Interface mutations in a minibinder against a RidA family protein

The target was a RidA family protein from Gammaproteobacteria. Its binding site comprised a short helical stretch and neighbouring loops, with exposed hydrophobic side chains bordered by charged ones.

Target sequence: MVASADDGMQNADSRLITHQTIHQENDAMSEMTRITMPHSAPLYDQLGIVEAIKADNLVFLSGQAGMNDRFEPLPTYEEQCRATFENMKNVLAEAGGTDADIVQIIAYLVDVPTAEEFSGRVMTAFQYFREILPGCRTTSTAIGVTKLAVPGMMLEVQALAIVGG

Starting 79-residue binder: SSMSPEEKEQQKEKIAGIKFSLKLLDAQIKQLKKQLRRAKESGDGGNEEEIAELEAMLERAERYYQEVKEELKEEEAKQ

The two are predicted to dock like this:
């Protein structure tokens, strides 16, 4: 045992102890990695956000959207859908995951005048989801919102994954 | 032009989006310049690869800013 009064190093080499199993007796720290992508990292760093965080095998993805590398929303809903899920696939791969690892998605769609049009947009988003992430079998929510963060964004999707391993 | 109220609102939103993209690129450029300055100030020659990467990213971001600025000019000219 080391006197904590000196914060013990004392003797880092003089005794102890002990243990070197001491790390096993301390808490088990979760390993956490912040995932960045080169095109967004400087902006995101200024804002205090990252593309994803991997904590052990859990991966929390920031919302993905269909913007180009100039931070411009793509001009059509279909282009935004495709880019959203391609971006999600790329961020997940950077975290060491695959589409099979996704366990939850929440899709935020900017509202439209009629329920029929809204339902059509939801179905279109899932068609691109199935095309780009075909191994995914996930829990899902799709919800209408009045606005998203960037003017012109029509869709944003957040995800949670559990990387096997 | 005899744009409908809906078309005028769509153009207004498009211009707002382009202006917002310029703000994001400007923020990115400012952060890259800060990172580059810090890398050069601490430079003892051991971080040359970091400096080169930051310079390349800054050049790309500045090019993107000019491209989007031209896009804004073109879109505003449609009014």
């Amino acid at each position: 045992m080391v006197a904590s009064a000196d914060d013990g190093m004392q003797n880092a080499d003089s005794r102890l102890i002990t243990h070197q199993t001491i790390h096993q007796e301390n808490d088990a720290m979760s390993e956490m990695t912040r995932i960045t992508m080169p095109h967004s990292a400087p902006l995101y760093d200024q804002l205090g956000i990252v593309e994803a965080i991997k904590a052990d095998n859990l991966v929390f993805l920031s919302g993905q959207a269909g913007m180009n590398d100039r931070f411009e929303p793509l001009p059509t809903y279909e282009e935004q859908c495709r880019a959203t899920f391609e971006n999600m696939k790329n961020v997940l791969a950077e975290a060491g995951g695959t589409d099979a690892d996704i366990v939850q998605i929440i899709a935020y769609l900017v509202d439209v005048p009629t329920a029929e049009e809204f339902s059509g947009r939801v179905m279109t988003a899932f068609q691109y989801f199935r095309e780009i992430l075909p191994g995914c079998r996930t829990t899902s929510t799709a919800i209408g919102v009045t606005k998203l963060a960037v003017p012109g964004m029509m869709l944003e999707v957040q995800a949670l994954a559990i990387v096997g391993g | 032009s005899s744009m409908s109220p809906e078309e005028k609102e769509q153009q207004k939103e498009k211009i707002a989006g382009i202006k917002f993209s310029l703000k994001l690129l400007d923020a990115q450029i400012k952060q890259l310049k800060k990172q580059l300055r810090r890398a050069k100030e601490s430079g003892d020659g051991g971080n040359e690869e970091e400096i080169a990467e930051l310079e390349a990213m800054l050049e790309r971001a500045e090019r993107y800013y000019q491209e989007v600025k031209e896009e804004l000019k073109e879109e505003e000219a449609k009014q």

All structures and outcomes here reflect a model's prediction of the interface, not laboratory measurement. Binder helix 1 ran across target Pro151, Phe71, Leu43 and Pro42, while helix 2 lay beside target Asp69 and Arg70. Each design was made from and compared with the baseline, the best design so far. Residues belong to the binder unless marked as the target's.

(1) Ser21 to Ala and Tyr64 to Asn replaced a serine hydrogen-bonded to the backbone of target Phe71 and a tyrosine lying against target Asp69 and Arg70. This variant was predicted to bind better and became the baseline. Ala21 rested against target Phe71, and Asn64 bonded to the target Asp69 backbone while still touching target Arg70. Either a better nonpolar fit or the new bond may have helped.

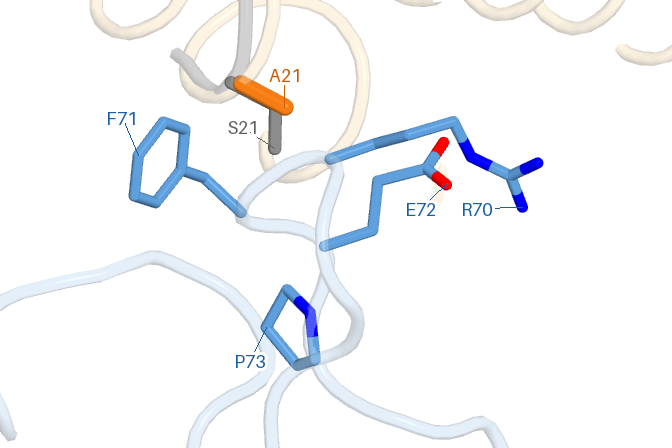
Ser21 to Ala beside target Arg70, Phe71 and Glu72, with the old side chain gray, the new one orange and target residues blue. Throughout, dashed lines are the polar contacts of just the one model drawn; the discussion ignores those that don't recur across predictions.

(2) Gln28 to Ile, Asn64 to Ser and Glu67 to Pro altered residues bonded, respectively, to the target His39 backbone, Asp69 backbone and Arg70 side chain. The computed verdict was strongly detrimental. Ile28 touched target Pro42, Leu43 and Phe71, but those polar links were gone, and proline probably strained helix 2.

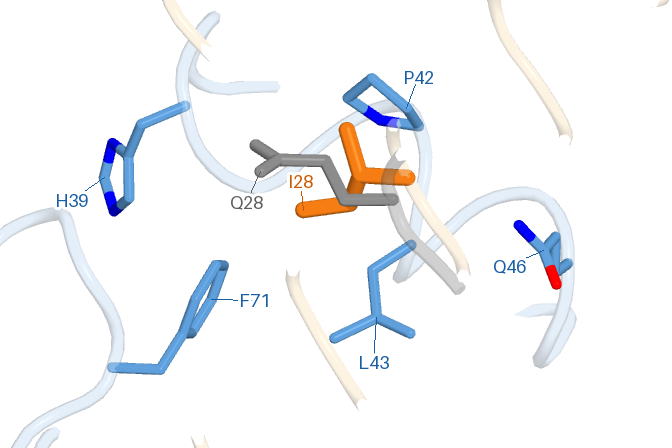
Gln28 to Ile among target His39, Pro42, Leu43 and Phe71.

(3) Gln28 to Glu and Arg60 to Ile changed the partner of the target His39 backbone and an arginine paired with target Asp69. Predicted affinity trailed the baseline's. Both links disappeared, as did the hydrogen bond from Asn64. Glutamate lacks glutamine's hydrogen-bond donor, and its charge may have been unwelcome against target Pro42 and Phe71.

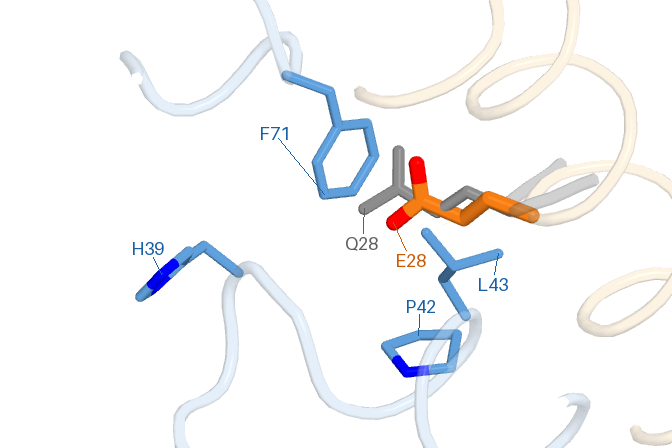
Gln28 to Glu among target His39, Pro42, Leu43 and Phe71.

(4) Glu53 to Leu, Met57 to Leu and Glu67 to Ala affected helix 2, where Glu53 had no stable partner, Met57 touched target Pro42 and Glu67 paired with target Arg70. As modelled, the combination appeared to impair binding severely. The binder could not be placed reliably, so contacts offered no explanation, although alanine could not have kept the salt bridge.

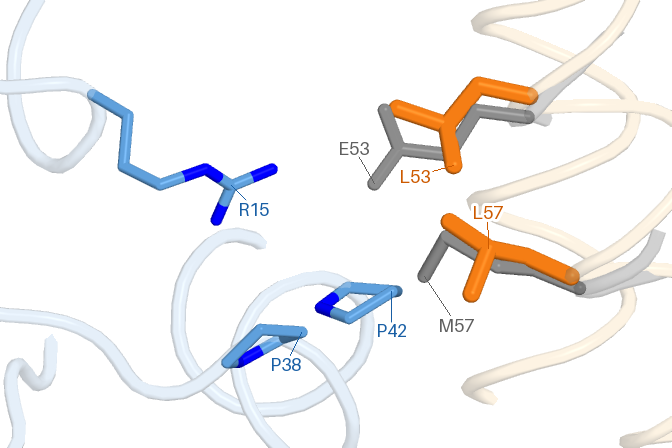
Met57 to Leu and Glu53 to Leu, overlaid on the baseline pose near target Arg15, Pro38 and Pro42.

(5) Leu24 to Phe and Glu67 to Tyr replaced a leucine contacting target Leu43 and Phe71 and the glutamate paired with target Arg70. According to the model, binding decreased. Phe24 additionally reached target Tyr44, Tyr67 leaned on target Arg70 without a charge pair, and Glu13 left target Gly152. The lost polar contacts may have outweighed the added packing.

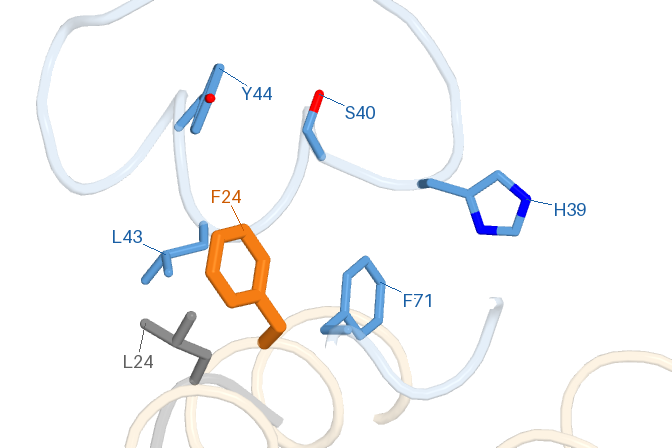
Leu24 to Phe beside target Leu43, Tyr44 and Phe71.

(6) Leu32 to Val and Val68 to Ser shortened side chains touching target Pro42 and target Arg70 and Glu72, respectively. With these mutations, predicted binding held steady, and the baseline was retained. Val32 kept its contact, Ser68 hydrogen-bonded to the same neighbours, and Glu71 paired with target Arg70, perhaps an even exchange of packing for polar contacts.

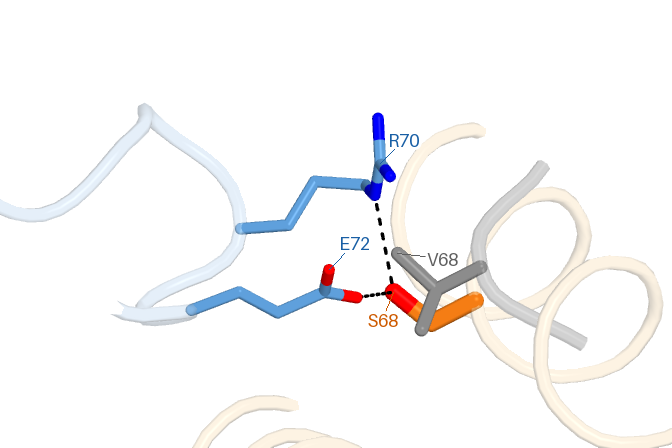
Val68 to Ser beside target Arg70 and Glu72.

(7) Glu9 to Lys and Ala27 to Leu changed a residue without lasting target contact and one grazing target Leu43 and Gln46. The variant showed no predicted gain or loss and was not kept. Lys9 remained unengaged, while Leu27 settled against target Leu43, apparently adding too little in this setting.

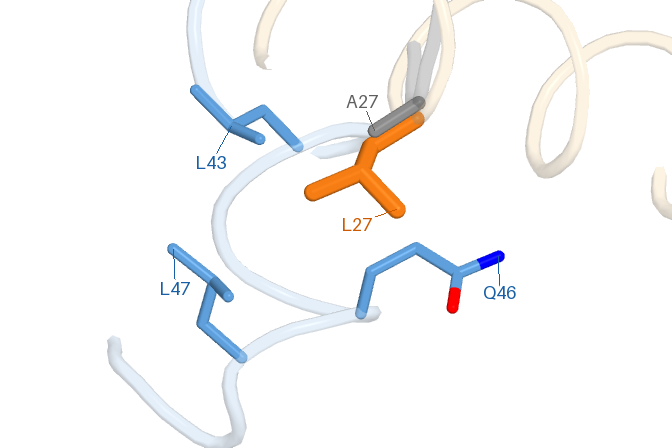
Ala27 to Leu near target Leu43, Gln46 and Leu47.

(8) Leu24 to Arg and Leu32 to Trp replaced the leucine against target Leu43 and Phe71 and the one against target Pro42. The model judged the pair detrimental. Arg24 kept the same hydrophobic neighbours, which probably suited its charge poorly, and Trp32 only brushed the target. Contacts shifted along helix 1, with Glu13 trading target Gly152 for target Lys147 and Ala16 leaving target Pro151.

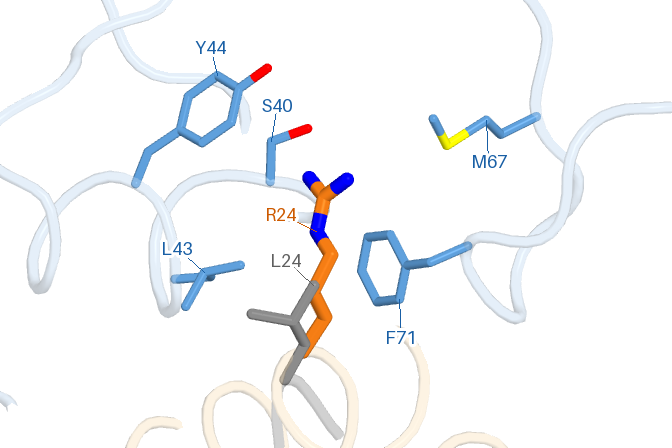
Leu24 to Arg near target Leu43, Tyr44 and Phe71, with the old binder overlaid on the new pose.

(9) Ala21 to Gln, Leu25 to Asp and Ala27 to Lys were combined. Ala21 and Leu25 had lain against target Phe71, Leu25 also met target Arg70, and Ala27 skimmed target Leu43 and Gln46. Expected affinity fell far below the baseline's, and no dependable binding geometry emerged. Polar or charged groups plausibly disrupted the packing around target Phe71.

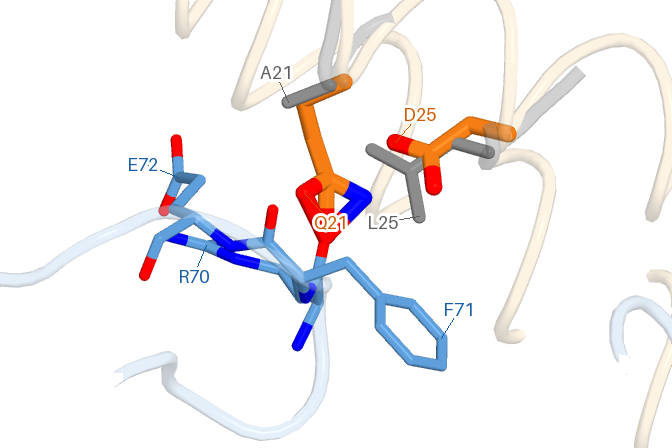
Ala21 to Gln and Leu25 to Asp beside target Arg70, Phe71 and Glu72.

(10) Glu13 to Pro and Gly17 to Ala replaced a glutamate bonded to the target Gly152 backbone and a glycine just reaching target Pro151. In the model, these appeared to impair binding greatly, leaving the binder's position uncertain. Proline may have distorted helix 1, or the added methyl group may have crowded the target loop.

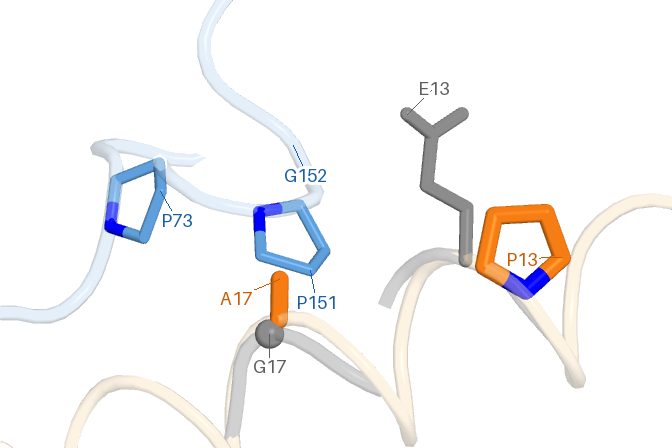
Glu13 to Pro and Gly17 to Ala, overlaid on the baseline pose near target Pro73, Pro151 and Gly152.

(11) Ala27 to Leu, Gln28 to His and Gln31 to Gly were combined. Ala27 had grazed target Leu43 and Gln46, Gln28 bonded to the target His39 backbone, and Gln31 contacted target Pro42, Asp45 and Gln46. The model indicated increased binding, and this became the baseline. Leu27 covered target Leu43, Gln46 and Leu47, while His28 nestled among target Pro42, Leu43 and Phe71 and bonded to the target Leu43 backbone. Gly31 made little contact, and Lys34 paired with target Asp45. Since Leu27 brought no gain in design 7, its new neighbours may have allowed a closer fit.

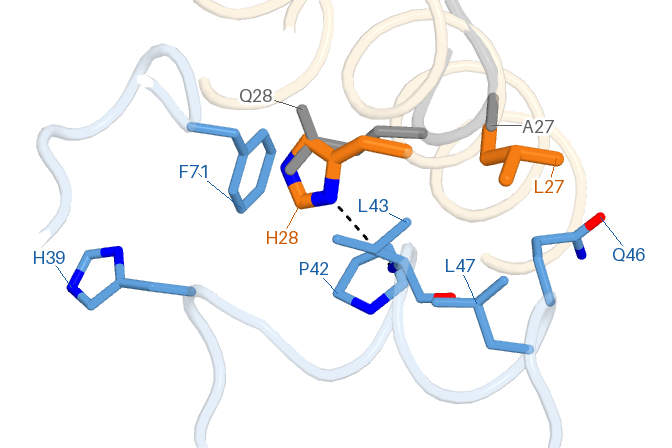
Gln28 to His and Ala27 to Leu among target Pro42, Leu43, Gln46, Leu47 and Phe71.

(12) Leu27 to Asn, Asn64 to Leu and Glu71 to Asn altered the leucine on the target helix, the partner of the target Asp69 backbone and an acid near target Glu72. With these mutations, predicted binding weakened sharply, and no trustworthy complex was obtained. Reversing the polarity of positions 27 and 64 probably cost more than any relief of charge repulsion.

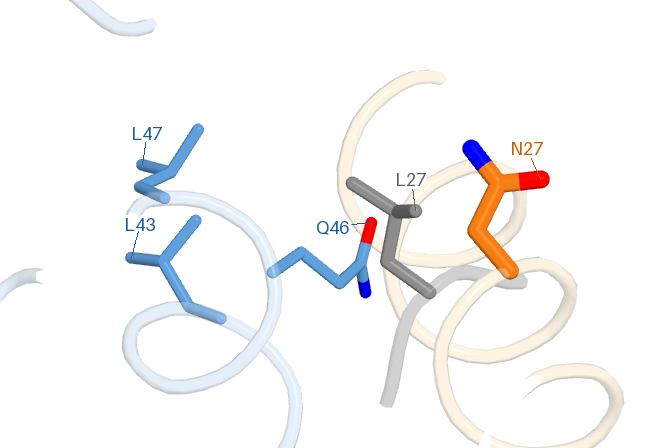
Leu27 to Asn near target Leu43, Gln46 and Leu47.

(13) Gln35 to Arg and Arg60 to Lys replaced a glutamine lightly touching target Ala41 and Pro42 and the arginine paired with target Asp69. The variant neither gained nor lost predicted affinity and was set aside. Lys60 preserved the salt bridge, and Arg35 engaged target Ala41, Pro42 and Asp45. However, Lys34 lost target Asp45 and Leu27 lost target Leu47, possibly cancelling any benefit.

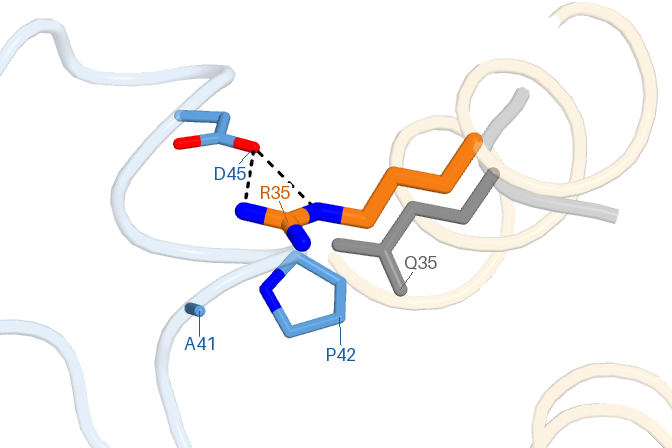
Gln35 to Arg beside target Ala41, Pro42 and Asp45.

(14) Lys34 to Asp and Arg60 to Lys changed the salt-bridge partners of target Asp45 and Asp69. The computed effect was inconsequential, and the baseline stood. Asp34 hydrogen-bonded to target Gln46, Lys60 kept its pairing, His28 switched to the target His39 backbone, and Asn64 lost its hydrogen bond. The Lys34 salt bridge thus seemed dispensable.

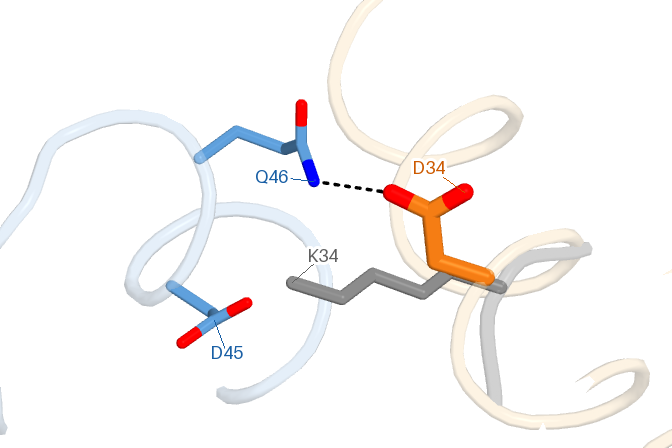
Lys34 to Asp beside target Asp45 and Gln46.

(15) Glu13 to Lys and Ala21 to Leu replaced residues that, in this baseline, only skirted the target loops around Gly152 and Phe71, respectively. Predicted affinity trailed the baseline's by a wide margin, with no credible placement of the binder. Leucine may have been too bulky at position 21, although the charge reversal could also have been responsible.

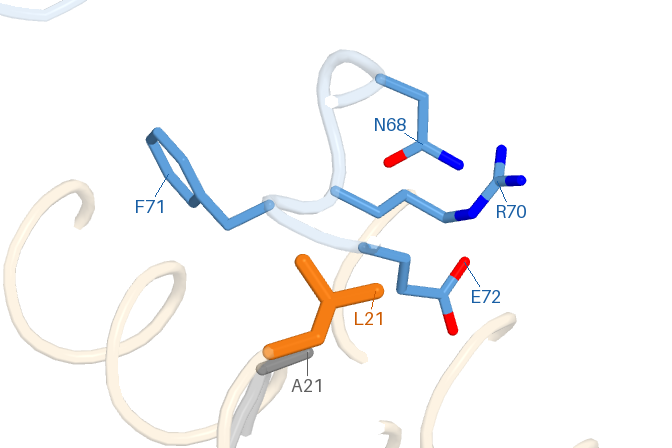
Ala21 to Leu, overlaid on the baseline pose near target Arg70, Phe71 and Glu72.

(16) Ile18 to Lys and Gln35 to Arg changed residues marginally contacting target Glu72 and target Ala41 and Pro42, respectively. The modelled pair appeared to enhance binding and became the baseline. Lys18 formed a salt bridge with target Glu72 despite nearby target Arg70, which paired with binder Glu71. Arg35 lay against target Ala41 and Pro42 and took over target Asp45 from Lys34. Because Arg35 gave no gain in design 13, Lys18 or the combination probably mattered, though neither mutation was tested alone.

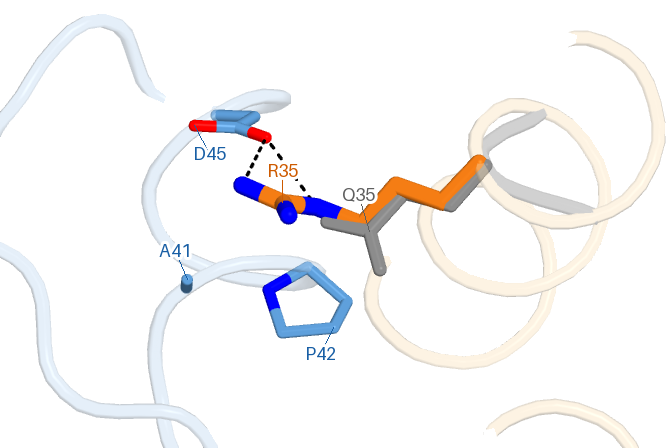
Gln35 to Arg beside target Ala41, Pro42 and Asp45.

(17) Glu13 to Asn and Leu25 to Phe replaced the partner of the target Gly152 backbone and a leucine against target Arg70 and Phe71. According to the model, binding decreased. Phe25 kept the same neighbours, whereas Asn13 merely grazed target Pro151. The shorter side chain's lost hydrogen bond or a poorer aromatic fit could account for this.

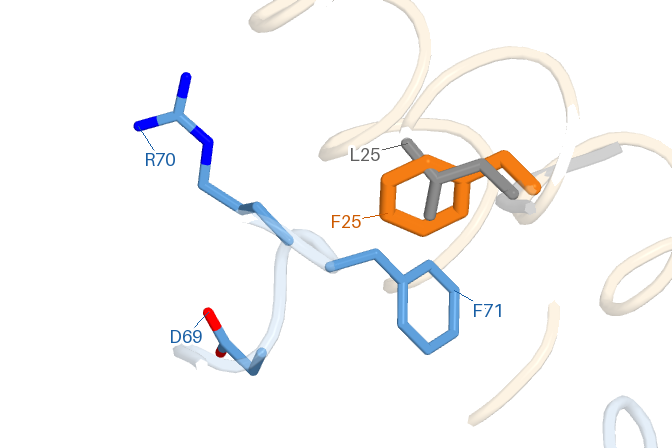
Leu25 to Phe beside target Asp69, Arg70 and Phe71.

Design 16 was the best overall and was predicted to bind far better than the start. It carried Ile18 to Lys, Ser21 to Ala, Ala27 to Leu, Gln28 to His, Gln31 to Gly, Gln35 to Arg and Tyr64 to Asn.

Final sequence: SSMSPEEKEQQKEKIAGKKFALKLLDLHIKGLKKRLRRAKESGDGGNEEEIAELEAMLERAERNYQEVKEELKEEEAKQ

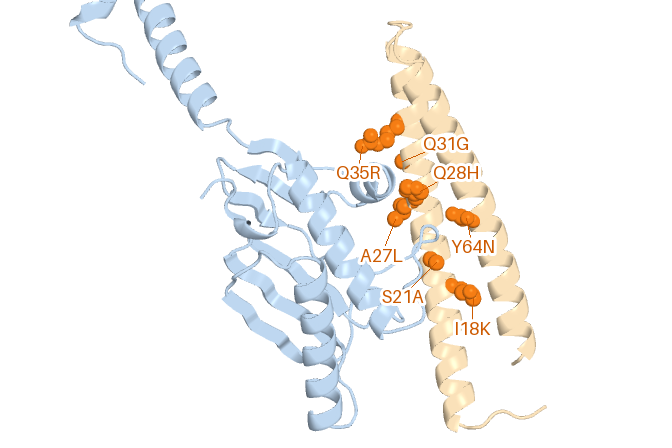
The final complex, with the target pale blue, the binder pale orange and side chains differing from the start as orange spheres.

The predictions favored a nonpolar face on helix 1: Ala16 and Phe20 at target Pro151, a small residue at 21, and leucines at 24, 25 and 27 across target Phe71, Leu43 and Leu47. Position 28 was best served by a side chain, such as histidine, that both packed and hydrogen-bonded to the target backbone, here accompanied by glycine at 31.

Around this core they favored complementary polar groups: Glu13 and Asn64 toward the backbones of target Gly152 and Asp69, Glu67 toward target Arg70, and positive residues at 18, 35 and 60 facing target Glu72, Asp45 and Asp69. Because mutations came in groups, individual preferences remained inferences, but the predictions argued against prolines within the helices, charged or aromatic replacements at 24 and 25, bulk at 21, and removal of Glu13 or Glu67.